Side-chain requirements for a minibinder to a Streptomyces ATPase

The site on this Streptomyces ATPase posed a problem of mixed chemistry: a helical stretch of aliphatic and aromatic side chains lay beside basic residues and small polar loop residues. A binder had to cover the hydrophobic surface while accommodating its charged border. All structures and binding outcomes described here were computed, and none was measured in an assay.

Target sequence: MHKYDVTVTTSASPEVVWKLLVDAASWPLWSKVDSLDTTRSVGLDPGGDDGVGAVRAFRTGRIVTGERLTEKVDRRLLAYEDAFNSSMHNYHAHIELKPTARSGTVIHWYGEYETSWLMGWVMPRYLQKFMQGMAQGLARYAEECQ

Starting minibinder: QDEEEEDEEESEEEREEIILYIIYDIPHKNGLGFDPEEAEILMQMLLSMDDEDFAEVAAKLKSLL

Each design was compared with its parent sequence, the best design up to that point. All mutations were in the binder.

The first design was L42E/M45I/D50S. Binder L42 had packed against target L118, M119 and V122, M45 against target M119, V122, M123 and Y126, and D50 had formed a salt bridge with target K129. Under these mutations, predicted affinity moved sharply downward. No reliable binding arrangement emerged. A carboxylate facing hydrophobic residues was a plausible cause, although the mutations were not separated.

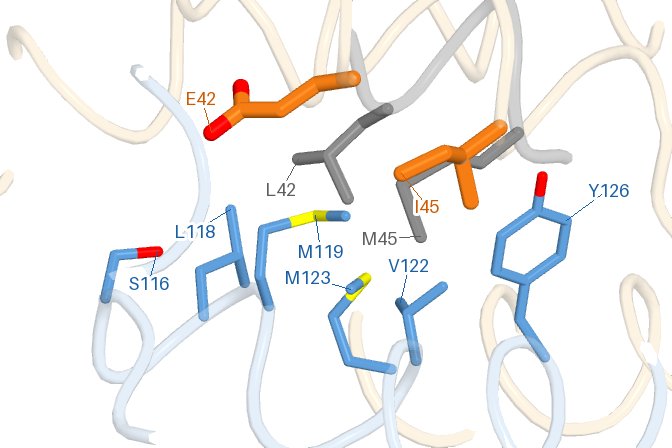
M45I and L42E near target L118, M119, V122 and Y126, with old side chains in gray, new ones in orange and target residues in blue. These views use one predicted model apiece and draw its polar contacts as dashes; the text follows the consensus of the predictions, so the two can differ.

V57T replaced a valine that lay against target R125. The predicted outcome was no change in affinity. Threonine touched target V122 instead, and its similar size and branching probably made it an easy substitute.

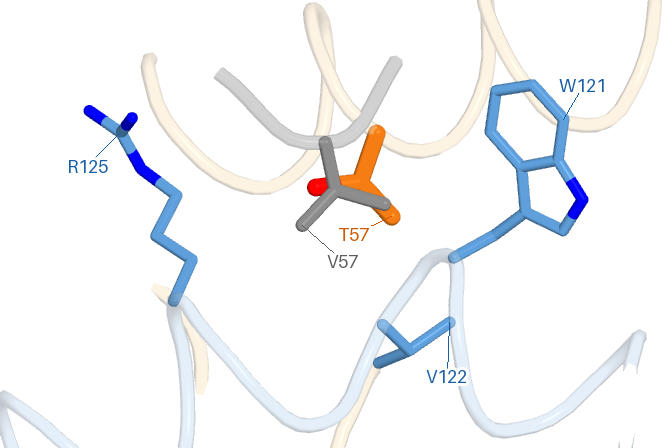
V57T with target W121, V122 and R125.

I22G/L42K/L61V altered an isoleucine that grazed target L118, the leucine on target L118, M119 and V122, and another leucine on target W121. The computed binding outcome, relative to the parent sequence, was a large loss. The complex could not be placed with confidence. Burying lysine, loosening a helix with glycine and shortening L61 could each have contributed.

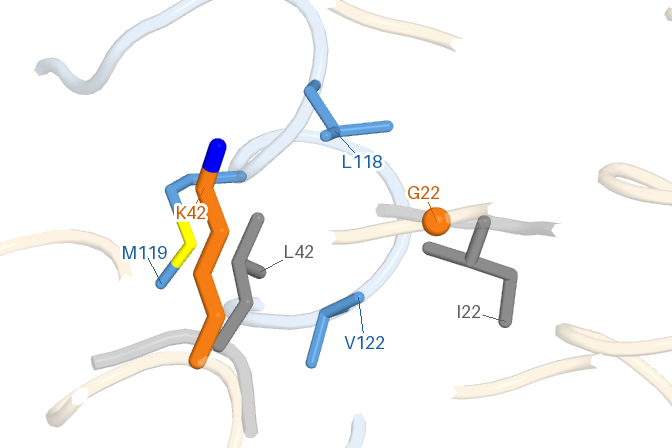
L42K and I22G with target L118, M119 and V122.

L42F put an aromatic ring in place of the leucine contacting target L118, M119 and V122. In silico, affinity declined. Phenylalanine reached the same residues, but binder K60 left target W121. Hydrophobicity alone seemed insufficient here, perhaps because the larger, rigid ring fitted poorly.

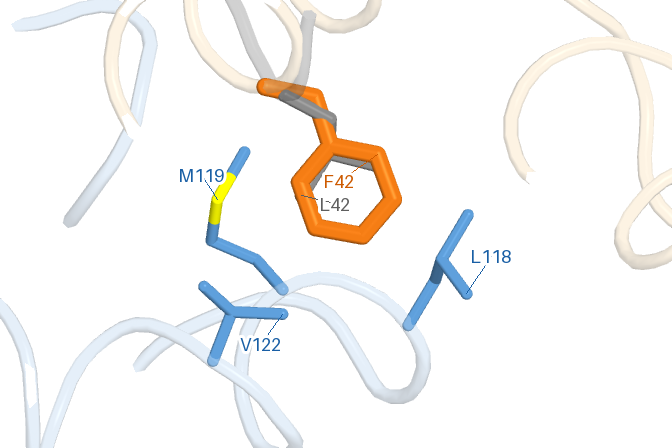
L42F with target L118, M119 and V122.

E38W removed a glutamate hydrogen-bonded to target S116. Given this mutation, predicted binding dropped. Tryptophan settled on target L118 and M119, while binder L42 lost L118, binder I41 lost M119, and the salt bridge from binder E40 to target R62 disappeared. The indole may have displaced its neighbours from surface they already covered.

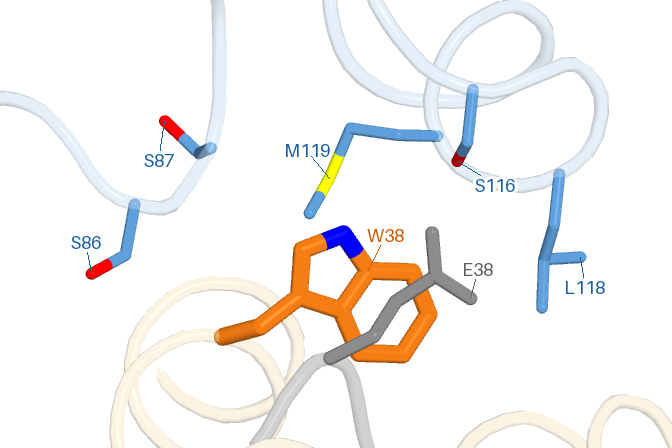
E38W with target S86, S116, L118 and M119.

L42K, on its own, changed the leucine resting on target L118, M119 and V122. The modelled outcome was a large loss of binding. No dependable complex was obtained, probably because these nonpolar partners could not compensate for stripping water from a charge. This mutation was therefore enough to account for the earlier I22G/L42K/L61V result.

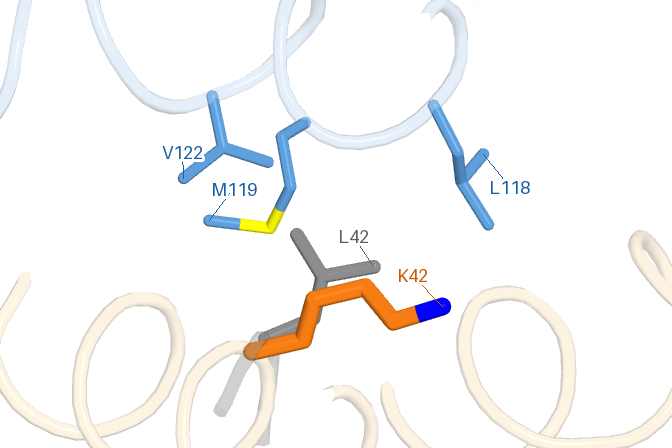
L42K alone with target L118, M119 and V122.

I22Y/L42P/L64M changed the light contact with target L118, the leucine on target L118, M119 and V122, and a leucine on target W121. Under this combination, predicted affinity moved downward. Y22 made no stable contact, P42 touched target I63, and M64 spread over target W117, L118 and W121. Binder I26 and L32 both left target W117. Proline may have distorted its helix and shifted the interface, but its effect was not isolated.

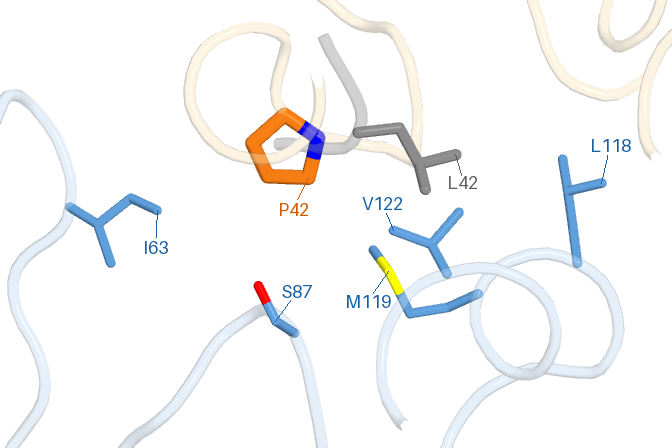
L42P with target I63, L118, M119 and V122.

H28K/E38R/L42I replaced a histidine with no persistent contact, the glutamate bonded to target S116, and the leucine on target L118, M119 and V122. No change in affinity was predicted. K28 stayed clear of the target, R38 lay on target L118, and I42 kept target L118 and M119. In this combination, a leucine-sized aliphatic residue apparently sufficed at position 42, and the S116 hydrogen bond was dispensable.

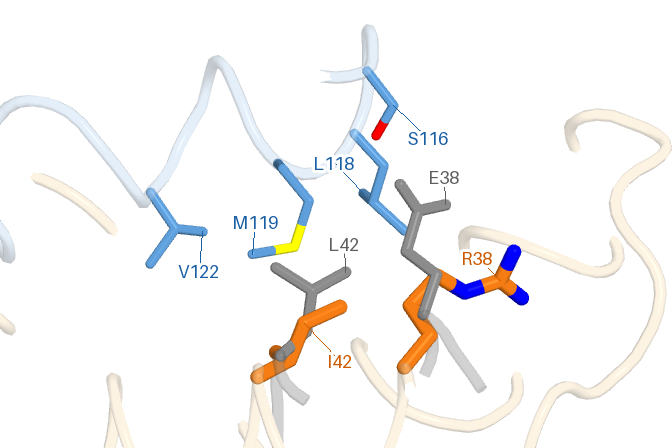
L42I and E38R with target S116, L118, M119 and V122.

M45A truncated the methionine spanning target M119, V122, M123 and Y126. The predicted binding outcome was a loss against the parent sequence. Alanine retained only Y126, and binder I26 and L32 slipped off target W117. So short a side chain may have left a gap that allowed the binder to shift.

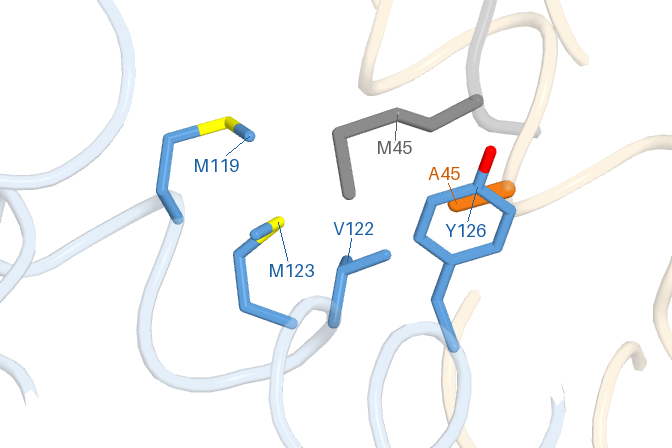
M45A with target M119, V122, M123 and Y126.

V57L enlarged the valine next to target R125. In silico, affinity was on par with the parent sequence. Leucine contacted target W121 and V122, while binder K60 lost W121, so the mutation appeared to trade one contact for another.

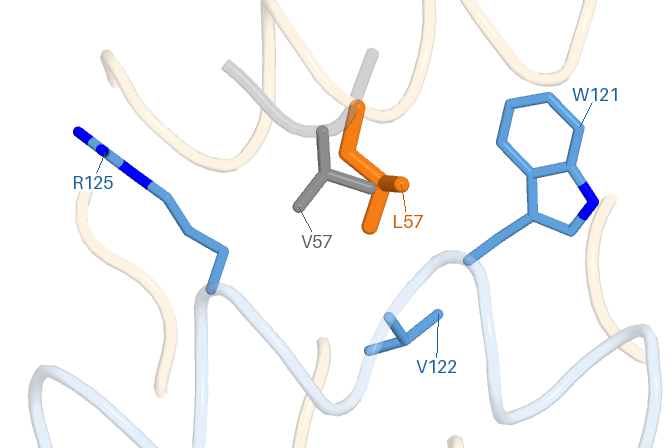
V57L with target W121, V122 and R125.

N30H replaced an asparagine lying against target W117. With this mutation, predicted binding rose, and the design became the parent sequence. Histidine kept the same partner, and binder E37 added packing on target S86. A flat ring probably matched the target indole better than a small amide did.

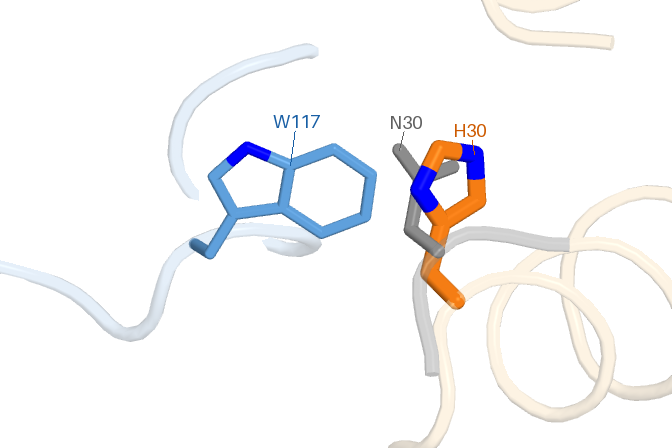
N30H with target W117.

M45E introduced a carboxylate in place of the methionine that had covered target M119, V122, M123 and Y126. The computed outcome was no real change in binding. Glutamate, like alanine, touched only Y126, so the contacts did not explain why it fared better. Its greater length may have mattered, as may the different parent sequence.

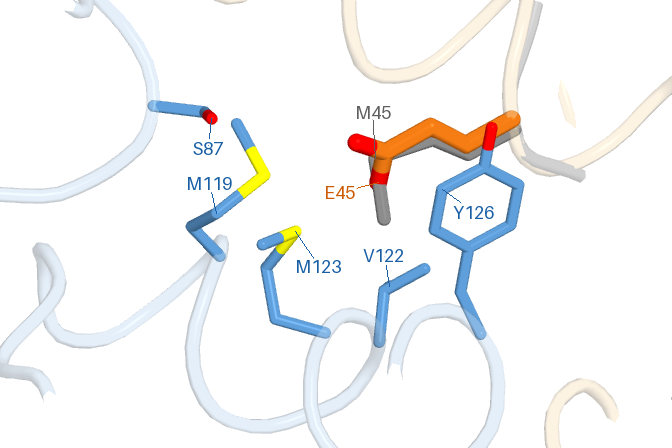
M45E with target M119, V122, M123 and Y126.

E37A removed a glutamate that packed against and hydrogen-bonded to target S86. Under E37A, predicted affinity did not move appreciably. Alanine made no lasting contact, suggesting that the original bond was worth little, as is common where water competes for polar groups.

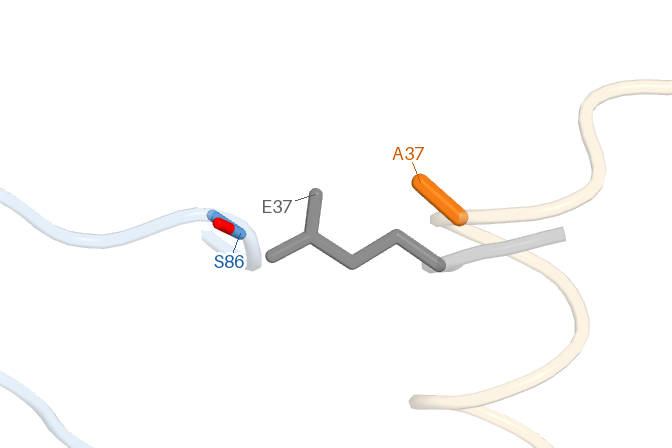
E37A with target S86.

E37Q/D53F/L61W changed the glutamate on target S86, an aspartate by then salt-bridged to target R125 and K129, and the leucine on target W121. A large loss of affinity was predicted. Q37 preserved the S86 contacts, F53 lay on target R125 and Y126 without the salt bridges, and W61 found no stable partner. Binder L46 and V57 also left target V122. Lost charge pairing and excess bulk were both plausible causes.

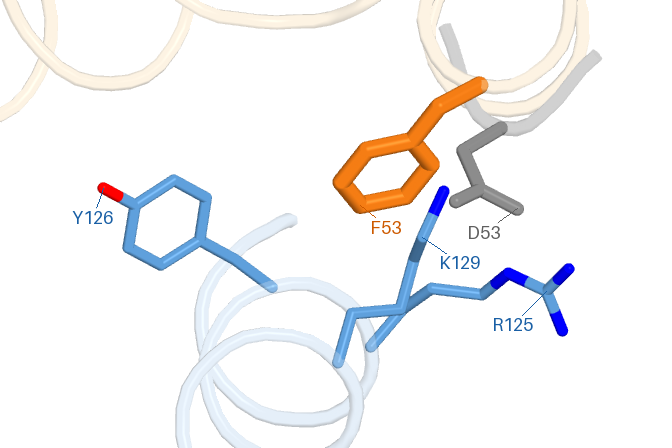
D53F with target R125, Y126 and K129.

H30Y exchanged the histidine on target W117 for tyrosine. The modelled binding outcome was a gain over the parent sequence, and Y30 was carried forward. Its partner was still W117 alone. The progression from asparagine through histidine to tyrosine suggested that a broader aromatic face suited this tryptophan.

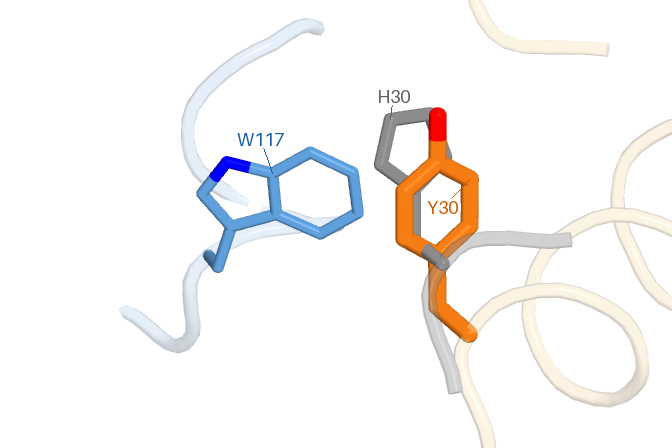
H30Y with target W117.

D53Y singly replaced the aspartate paired with target R125 and K129. In silico, affinity declined steeply. Tyrosine packed on target R125 and Y126 and hydrogen-bonded to the Y126 backbone, but these contacts apparently could not replace the salt bridges. As with D53F, the result pointed to a need for negative charge here.

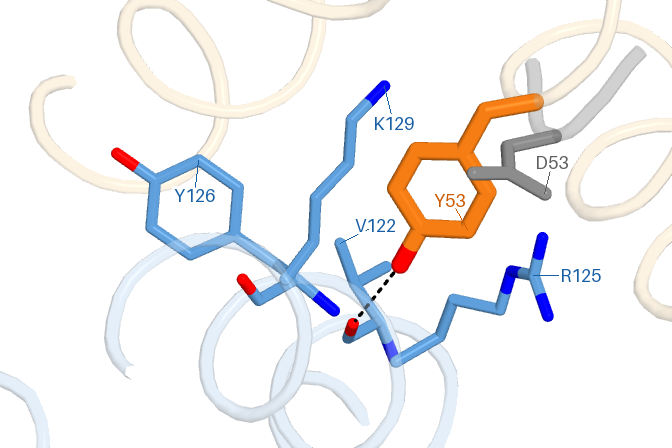
D53Y with target R125, Y126 and K129.

I26E/Q44H/E56S altered an isoleucine on target W117 and L118, a glutamine bonded to the backbone of target T60 and R62, and a glutamate salt-bridged to target R125. Given these mutations, predicted binding dropped markedly. E26 lost steady contact, and S56 only brushed R125. H44 packed on target T60 and I63 and hydrogen-bonded to target Y126, while binder Y30 left target W117. Hydrophobic packing, backbone bonds and a charge pair were lost together, so no single cause could be assigned.

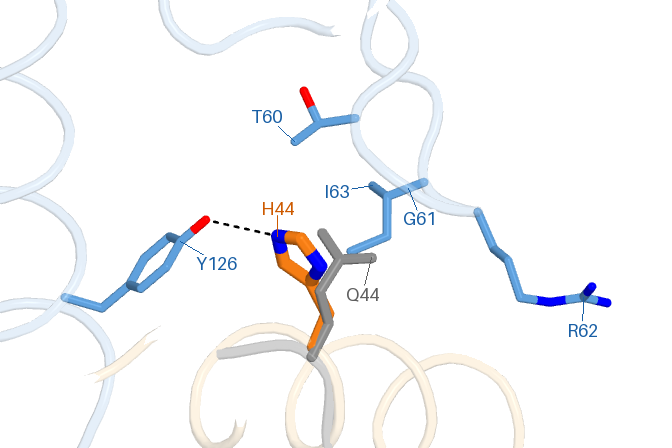
Q44H with target T60, R62, I63 and Y126.

P27W/E40A/S48W replaced a proline on target L118, a glutamate salt-bridged to target R62, and a serine that scarcely reached target Y126. The predicted outcome was a gain in binding, and all three mutations were kept. W27 stayed on L118, A40 made no stable contact, and W48 covered target Y126, K129 and F130. Burial of this additional surface was a likely contributor, as was relieving a helix of proline, but neither was tested alone.

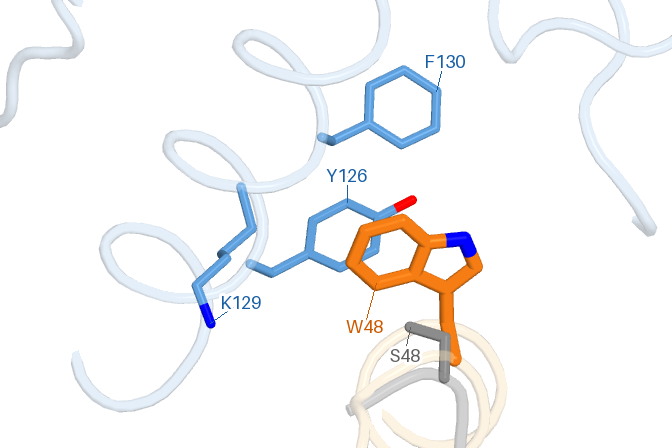
S48W with target Y126, K129 and F130.

The best design overall carried P27W/N30Y/E40A/S48W. It was predicted to bind far better than the starting minibinder, with a confidently modelled interface.

Final sequence: QDEEEEDEEESEEEREEIILYIIYDIWHKYGLGFDPEEAAILMQMLLWMDDEDFAEVAAKLKSLL

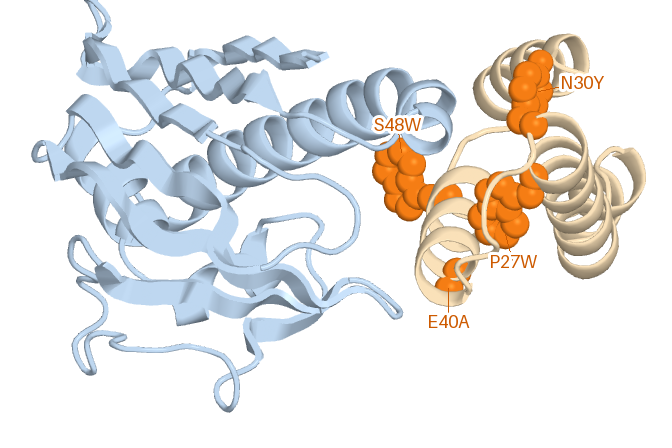
The final complex, with the target in pale blue, the binder in pale orange and side chains that differ from the start as orange spheres.

The predictions favored a binder with a close-fitting hydrophobic centre, aromatic flanks and an acidic edge. Binder position 42 called for a leucine-sized aliphatic side chain against target L118, M119 and V122, supported by binder I41 and by a residue longer than alanine at 45. An aromatic residue at binder position 30, preferably tyrosine, suited target W117. Tryptophans at 27 and 48, on target L118 and the Y126, K129 and F130 patch, were favored as a set with E40A. Binder D53 was best kept opposite target R125 and K129. Binder I26, Q44, E56 and L61 also lined the interface and seemed prudent to retain, although they were only changed in combinations.

Binder positions 37 and 57 tolerated modest changes. The predictions argued against charge, phenylalanine and probably proline at 42, tryptophan at 38, alanine at 45, and aromatic replacements for the aspartate at 53.